The site on this target, a DUF99 family protein from Acidianus, poses a mixed chemical problem. It offers a strand edge with backbone groups available for hydrogen bonding, a largely nonpolar helix face beside it, and charges of both signs around the rim. A binder has to cover the greasy surface without stranding the polar groups. Every structure here is computed, and every gain or loss in binding is a prediction rather than a measurement.

Target sequence: MKIIGIGHEDFEEEGKIAKDFGGVYIGNKLILLEDLMKNEDEVIIIDSLRREGFIVMTVENIYPGIFSYNELENYLLNAKIKGISPRITIVAFSKNYEELVRCFLNCKLSKK

Starting minibinder, 72 residues: GKRKRLTEEDLKRVAKRLAETDDIDELVKKLEELGIEPTEEELEYRGREYVEIEVDDDGNVYLVVFRKKKRQ

Structure prediction before any mutation:
């Protein structure tokens, strides 16, 4: 399992908490996803939510349009074409919900 | 159904259950045992079922579960 934080802009720092859980933060350098996802069974992507809230979505089979054709979707589809298709869990949150994400990640990492 | 407002403690319980299971049916069952009743919505796409915490204009917090519609 690998935890990968992403962010669009310098001020979108929610994904940086990935580093607190043994993951990496790649910001908007989504080209790095393919190598990071290689040989993983599950990848957790931590992102900012541009509204108040907290979302958890698990995707075992990425397909066109699942994220409304956004940039992340394109990189995940390209990895899948190359045979790199771990289970993807997307966690997106606004700053007020950081504690919930930490709770989620702590529970995920304690699972064996 | 009727939307149920969630407390901060409820939200933490939801986050823990989300981490413990990948099965939405099991998740909903466990949350109902804790007195947490989600609002259910129908998926438009043939995607994975997922959970969202929504905040309305009044600041009320709801758990929303997006499920596939079952067809015969």
């Amino acid at each position: 399992m690998k935890i990968i934080g992403i962010g669009h802009e310098d001020f979108e720092e929610e994904g940086k908490i990935a580093k607190d859980f043994g993951g990496v933060y790649i910001g908007n350098k989504l080209i790095l996803l393919e190598d990071l996802m290689k040989n993983e069974d599950e990848v957790i992507i931590i992102d900012s939510l541009r509204r108040e809230g907290f979302i958890v979505m698990t995707v075992e089979n990425i397909y066109p349009g699942i994220f409304s054709y956004n940039e992340l979707e394109n990189y995940l589809l390209n990895a899948k074409i190359k045979g790199i298709s771990p289970r993807i869990t997307i966690v997106a949150f606004s700053k007020n919900y950081e504690e919930l994400v930490r709770c989620f990640l702590n529970c995920k990492l304690s699972k064996k | 159904g009727k939307r149920k407002r969630l407390t901060e403690e409820d939200l933490k319980r939801v986050a823990k259950r989300l981490a413990e299971t990948d099965d939405i049916d099991e998740l909903v069952k466990k949350l109902e045992e804790l007195g947490i009743e989600p609002t259910e919505e129908e998926l438009e796409y043939r995607g994975r079922e997922y959970v969202e915490i929504e905040v309305d204009d009044d600041g009320n917090v709801y758990l929303v579960v997006f499920r596939k519609k079952k067809r015969q």

The binder lays its first helix against the target's helix and pairs its second strand with the target's strand. Residues are the binder's unless assigned to the target, and each design is made from, and compared with, the best design so far.

What is the verdict on E8N+E52D: a help, a hindrance, or neither for binding?

Result: Neither, really, in the prediction, so the starting design stays. In the first helix, N8 removes a negative charge near target E99 but finds no lasting partner. On the second strand, the shorter D52 keeps the salt bridge to target R51 and the contact with target I55.

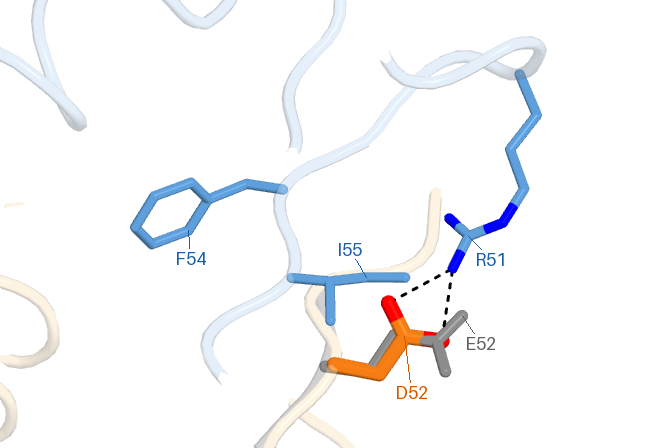
E52D beside target R51, F54 and I55, with the old side chain gray, the new one orange and target residues blue. These views use one predicted model apiece and draw its polar contacts as dashes; the text goes by what most predictions agree on, which may be fewer bonds.

Does binding get worse or better with E8R+E20L?

Result: Better, the prediction says, and both changes are kept. R8 replaces the acid near target E99 and hydrogen-bonds to the backbone of target N96. Further along the helix, L20 gives up a backbone hydrogen bond to target K111 and only grazes it. The charge reversal is a plausible cause, but neither change is tested alone.

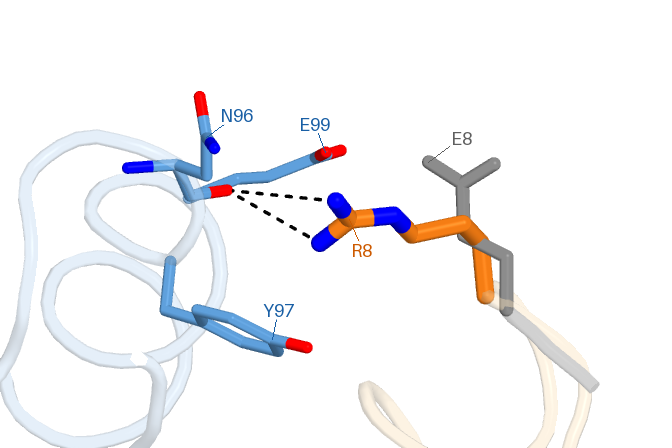
E8R with target N96, Y97 and E99.

Would you expect V61A to loosen the binder's hold?

Result: No, it is predicted to tighten it greatly, and A61 is carried forward. On the third strand, valine and alanine alike just brush target Y97, while R8 loses its hydrogen bond to target N96. The contacts do not explain the gain.

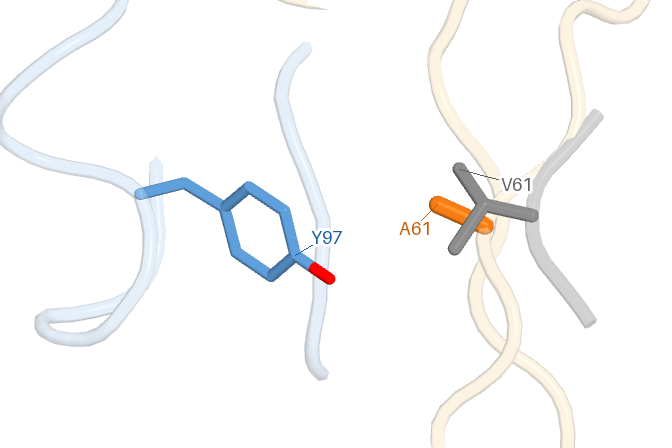
V61A near target Y97.

Briefly: K12L+R46N and binding?

Result: Predicted binding improves, and this becomes the best design so far. L12 loses the lysine's salt bridge to target E99 but still rests against target E99 and C103, and A15 gains contact with that cysteine. In a loop, N46 makes a backbone hydrogen bond to target Y63, where arginine had no lasting partner. Either the greasier helix face or the loop bond could be responsible.

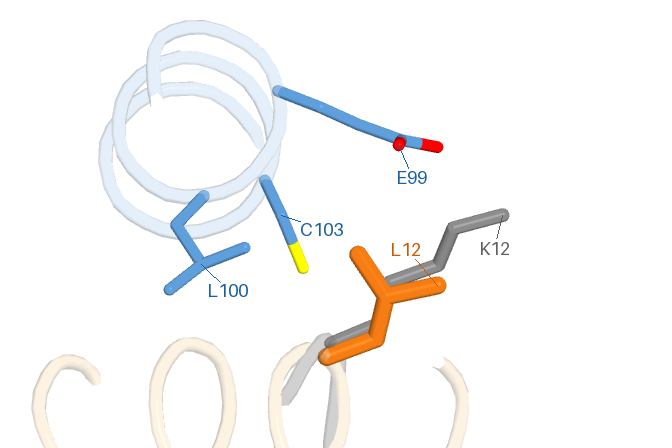
K12L with target E99, L100 and C103.

Is L11F a help, a hindrance, or neither?

Result: A large predicted hindrance, so L11 stays. Both side chains lie against target L100, and the variant even adds contacts, from L18 to target F54 and from I53 to target Y97. Those do not account for the loss; perhaps the rigid ring suits this spot less well than a flexible aliphatic chain.

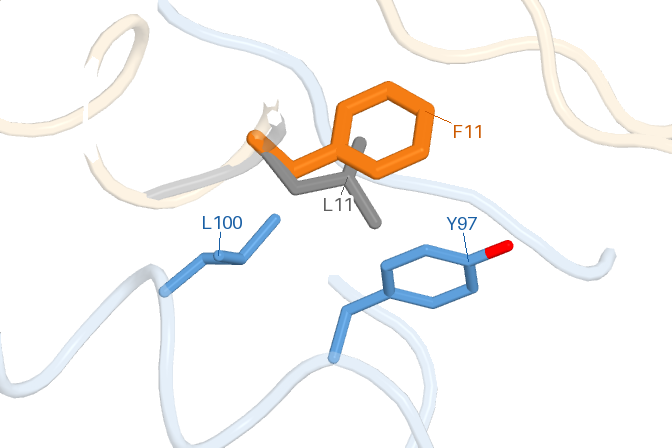
L11F with target Y97 and L100.

Can you tell me whether binding gets worse or better with A15R+R48I?

Result: Much worse, by prediction, and the pair is dropped. The variant cannot be placed reliably on the target. A15 nestles among target F54, L100 and C103, an unpromising home for a long, charged side chain. Loop residue R48 lies against target M57, V59 and I66 and hydrogen-bonds to the backbone of target T58, which an isoleucine side chain cannot do. Either change could be at fault.

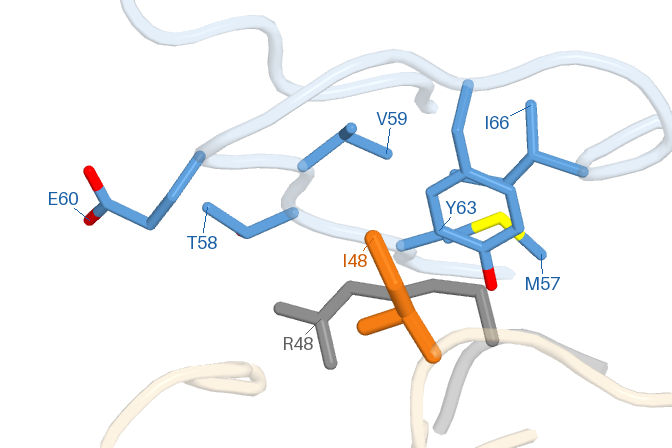
R48I, laid onto the earlier design's pose, with target M57, T58, V59, E60, Y63 and I66.

Would you expect L12R+A19I to loosen the hold?

Result: Yes, the modelled hold loosens sharply, and neither is kept. No dependable bound arrangement emerges. Arginine would restore a positive charge near target E99, while isoleucine would add bulk where helix residue A19 meets target F104, C107 and K108. Crowding is a reasonable suspicion, though this pair cannot establish it.

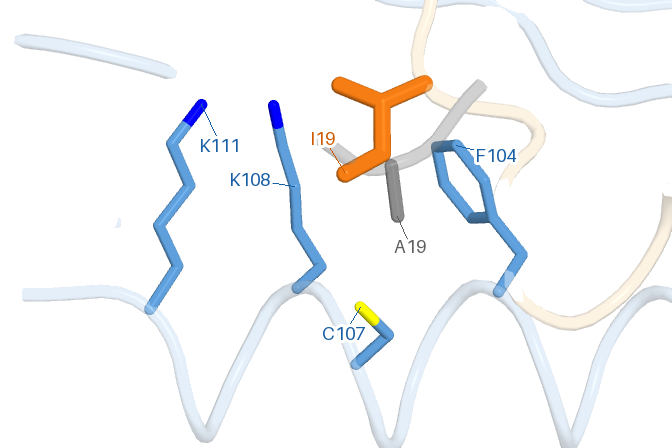
A19I, laid onto the earlier design's pose, with target F104, C107, K108 and K111.

Briefly: V28I and binding?

Result: No clear predicted effect, so V28 remains. This position is in the second helix, and neither side chain keeps up contact with the target.

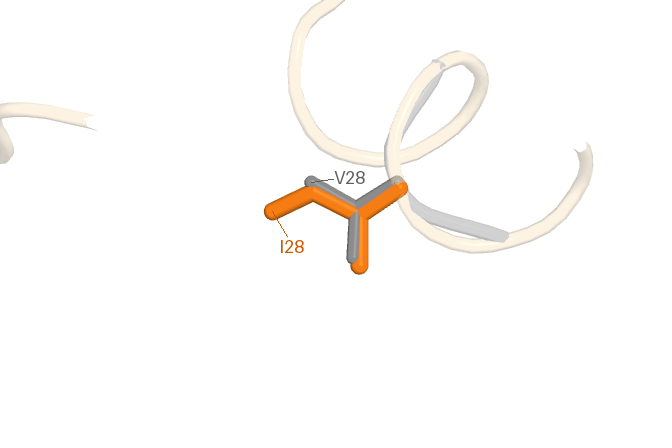
V28I, with no target residue close enough to be drawn.

Your verdict on A19V, please: help, hindrance, or neither?

Result: A severe predicted hindrance, and it is discarded. This change alone leaves the binder without a credible placement. Alanine's methyl group fits against target F104, C107 and K108, and there is apparently little room for valine's two extra carbons. Valine is also less comfortable in a helix.

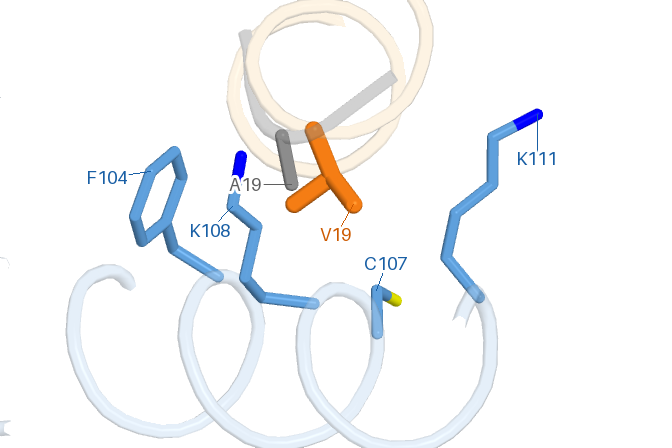
A19V with target F104, C107, K108 and K111.

Is binding worse or better with R5K+L11M?

Result: Neither, according to the prediction, and the best design so far stands. Loop position 5 stays clear of the target with either residue. M11 keeps contact with target L100 and reaches target Y97, while L12 also comes against that leucine. Methionine's flexibility may let it fit where phenylalanine fares poorly.

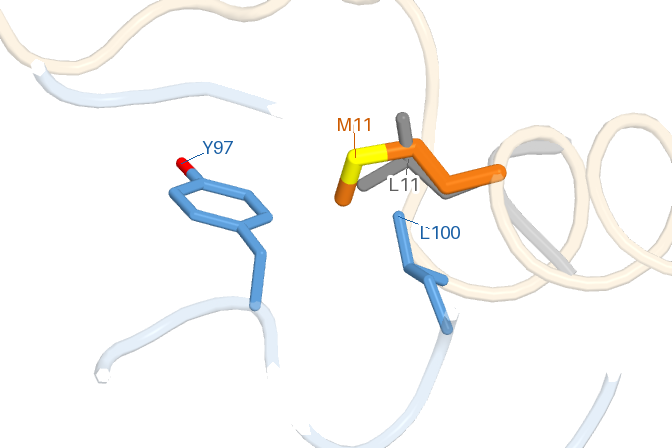
L11M with target Y97 and L100.

Should we expect R8N+A19M to loosen the hold?

Result: Yes, the prediction is far weaker, with no trustworthy bound structure, so both are dropped. Asparagine cannot keep the salt bridge that R8 by now forms with target E99. Methionine enlarges the side chain facing target F104, C107 and K108. Given A19V, size at position 19 is the likelier culprit.

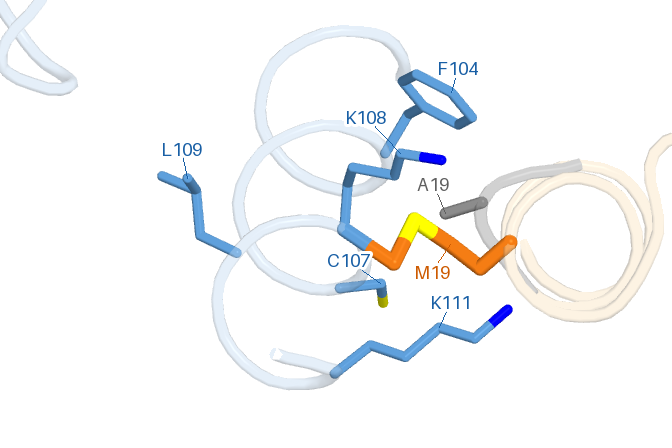
A19M with target F104, C107, K108, L109 and K111.

In short: L18A+R48P and binding?

Result: Computed binding improves, and both are carried forward. In the first helix, the smaller A18 still meets target V56 and F104. P48 loses arginine's hydrogen bond to target T58 and its contact with target V59, but keeps target M57 and I66 and adds target F67. Loop residue D22 gains a salt bridge to target K108 and contact with target R87, though it also nears the like-charged target E42. A closer-seated helix or a stiffer loop might explain the gain.

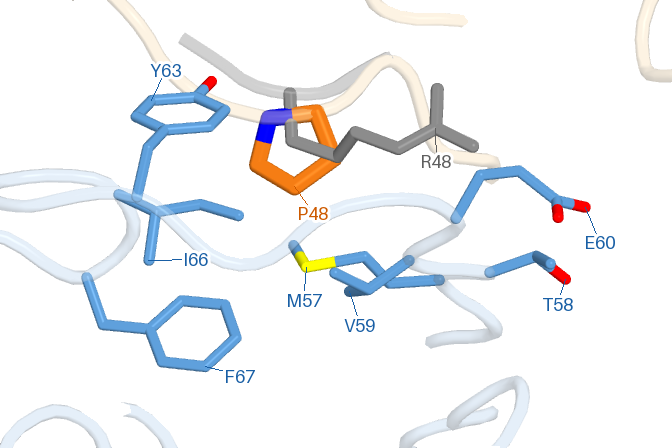
R48P with target M57, T58, V59, E60, Y63, I66 and F67.

Would you call A61K+K68D a help, a hindrance, or neither?

Result: A major hindrance in the prediction, so neither stays. K61 presses on target Y97, which alanine only brushes. Loop residue D68 loses lysine's faint contact with target Y63, and P48 parts from target F67. A preference for a small residue at 61 would agree with V61A, but the charge reversal at 68 may contribute.

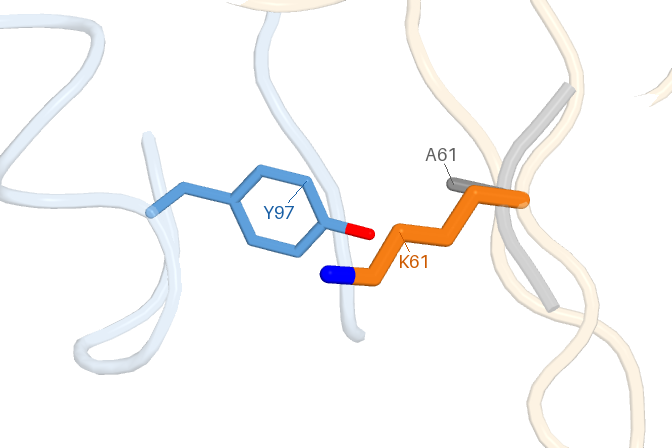
A61K with target Y97.

Does L11K+I53T make binding worse or better?

Result: Far worse, as modelled, and the pair is set aside. The binder finds no convincing position on the target. Lysine puts a charge where L11 covers target L100. Threonine shrinks and polarizes I53, which lies against target F54 and pairs with its backbone. Both changes plausibly weaken the nonpolar center.

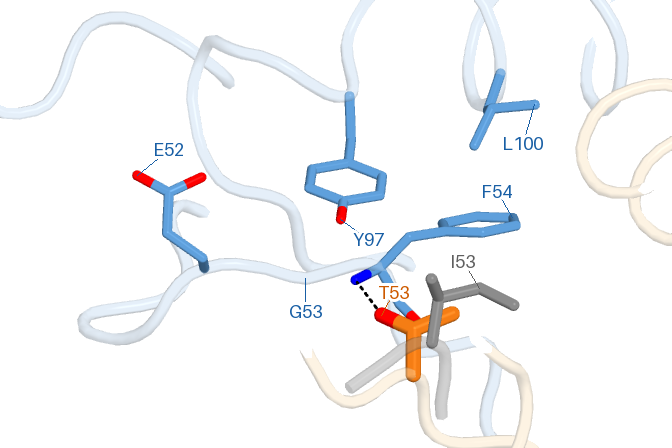
I53T with target E52, G53, F54, Y97 and L100.

Would you expect K16F+G47L to loosen the hold?

Result: Yes, it is predicted to loosen greatly, and both are discarded. In the first helix, F16 meets target C107 just as lysine does. L47 loses glycine's light contacts with target Y63 and I66, P48 leaves target F67, and D22 loses its salt bridge to target K108. The loop may need glycine's backbone freedom, though the ring could share the blame.

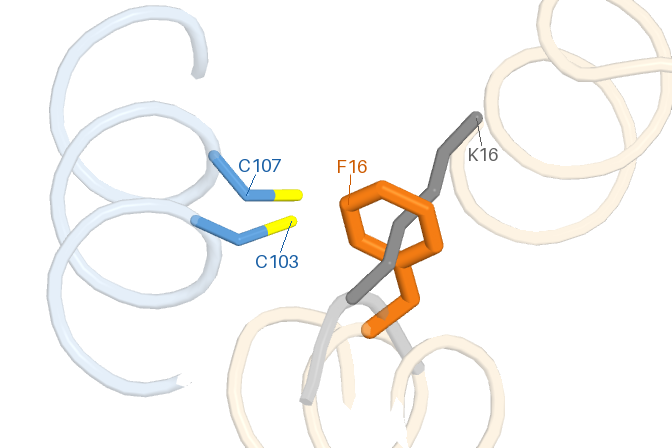
K16F with target C103 and C107.

Briefly: A15W+V51M and binding?

Result: Predicted binding is badly impaired, and neither is kept. No reliable complex emerges. Tryptophan probably overfills the space A15 occupies among target F54, L100 and C103. Methionine replaces a good strand former, V51, which touches target V56 and pairs with its backbone. The two effects cannot be separated.

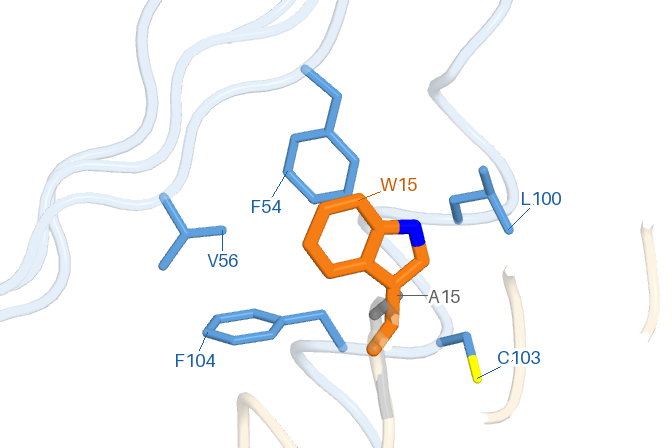
A15W with target F54, V56, L100, C103 and F104.

And R8L+D22T: help, hindrance, or neither?

Result: Neither, really, by prediction, so R8 and D22 stay. L8 trades the salt bridge to target E99 for a glancing touch. T22 still rests on target T58 and R87, losing salt bridges to target R87 and K108 but also the repulsion from target E42. These rim charges may largely offset one another, or simply matter little.

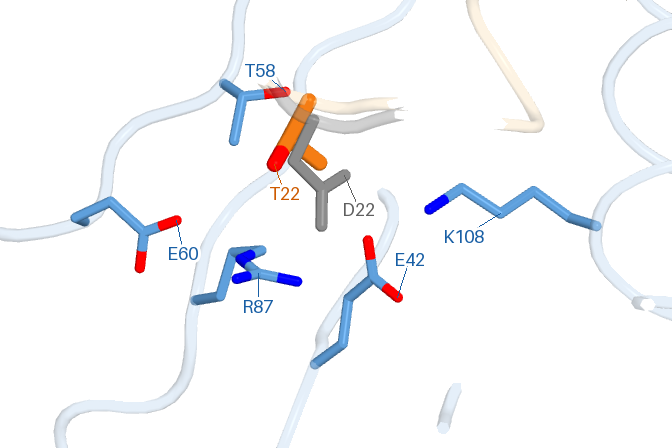
D22T with target E42, T58, E60, R87 and K108.

The best design overall carries E8R+K12L+L18A+E20L+R46N+R48P+V61A. It is predicted to bind far better than the start, with a confidently modelled interface.

Final sequence: GKRKRLTREDLLRVAKRAALTDDIDELVKKLEELGIEPTEEELEYNGPEYVEIEVDDDGNAYLVVFRKKKRQ

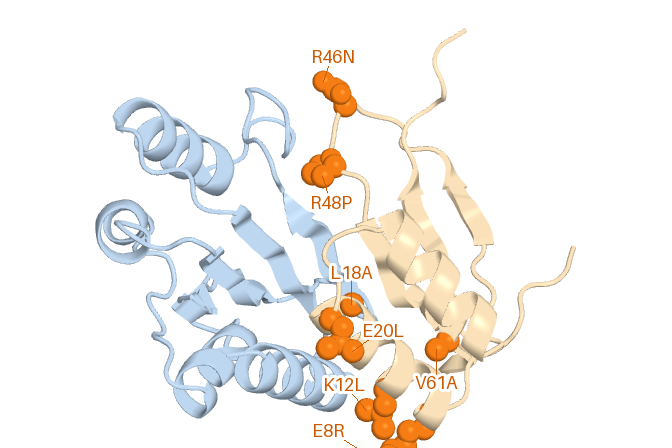
The whole final complex, with the target pale blue, the binder pale orange and side chains that differ from the start as orange spheres.

For this target, the predictions favor a nonpolar helix face with small side chains at its closest points. That means alanine at 19 against target F104 and C107, probably alanine at 15 among target F54, L100 and C103, and leucine or methionine at 11 against target L100. L12 and A18 suit the same face, though each arrives with another change.

Alongside, the favored designs keep V51 and I53 paired with the backbone of target V56 and F54, and an acid at 52 facing target R51. In the loop, N46 bonds to target Y63, glycine remains at 47, and P48 covers target M57, I66 and F67. Alanine is favored at 61, for reasons the contacts leave open, while the salt bridges of R8 and D22 look negotiable.

The predictions argue most directly against enlarging A19 or putting phenylalanine at 11. With less certainty, because those changes come in pairs, they discourage bulk at 15, 47 or 61, a charge at 11 and a polar side chain at 53.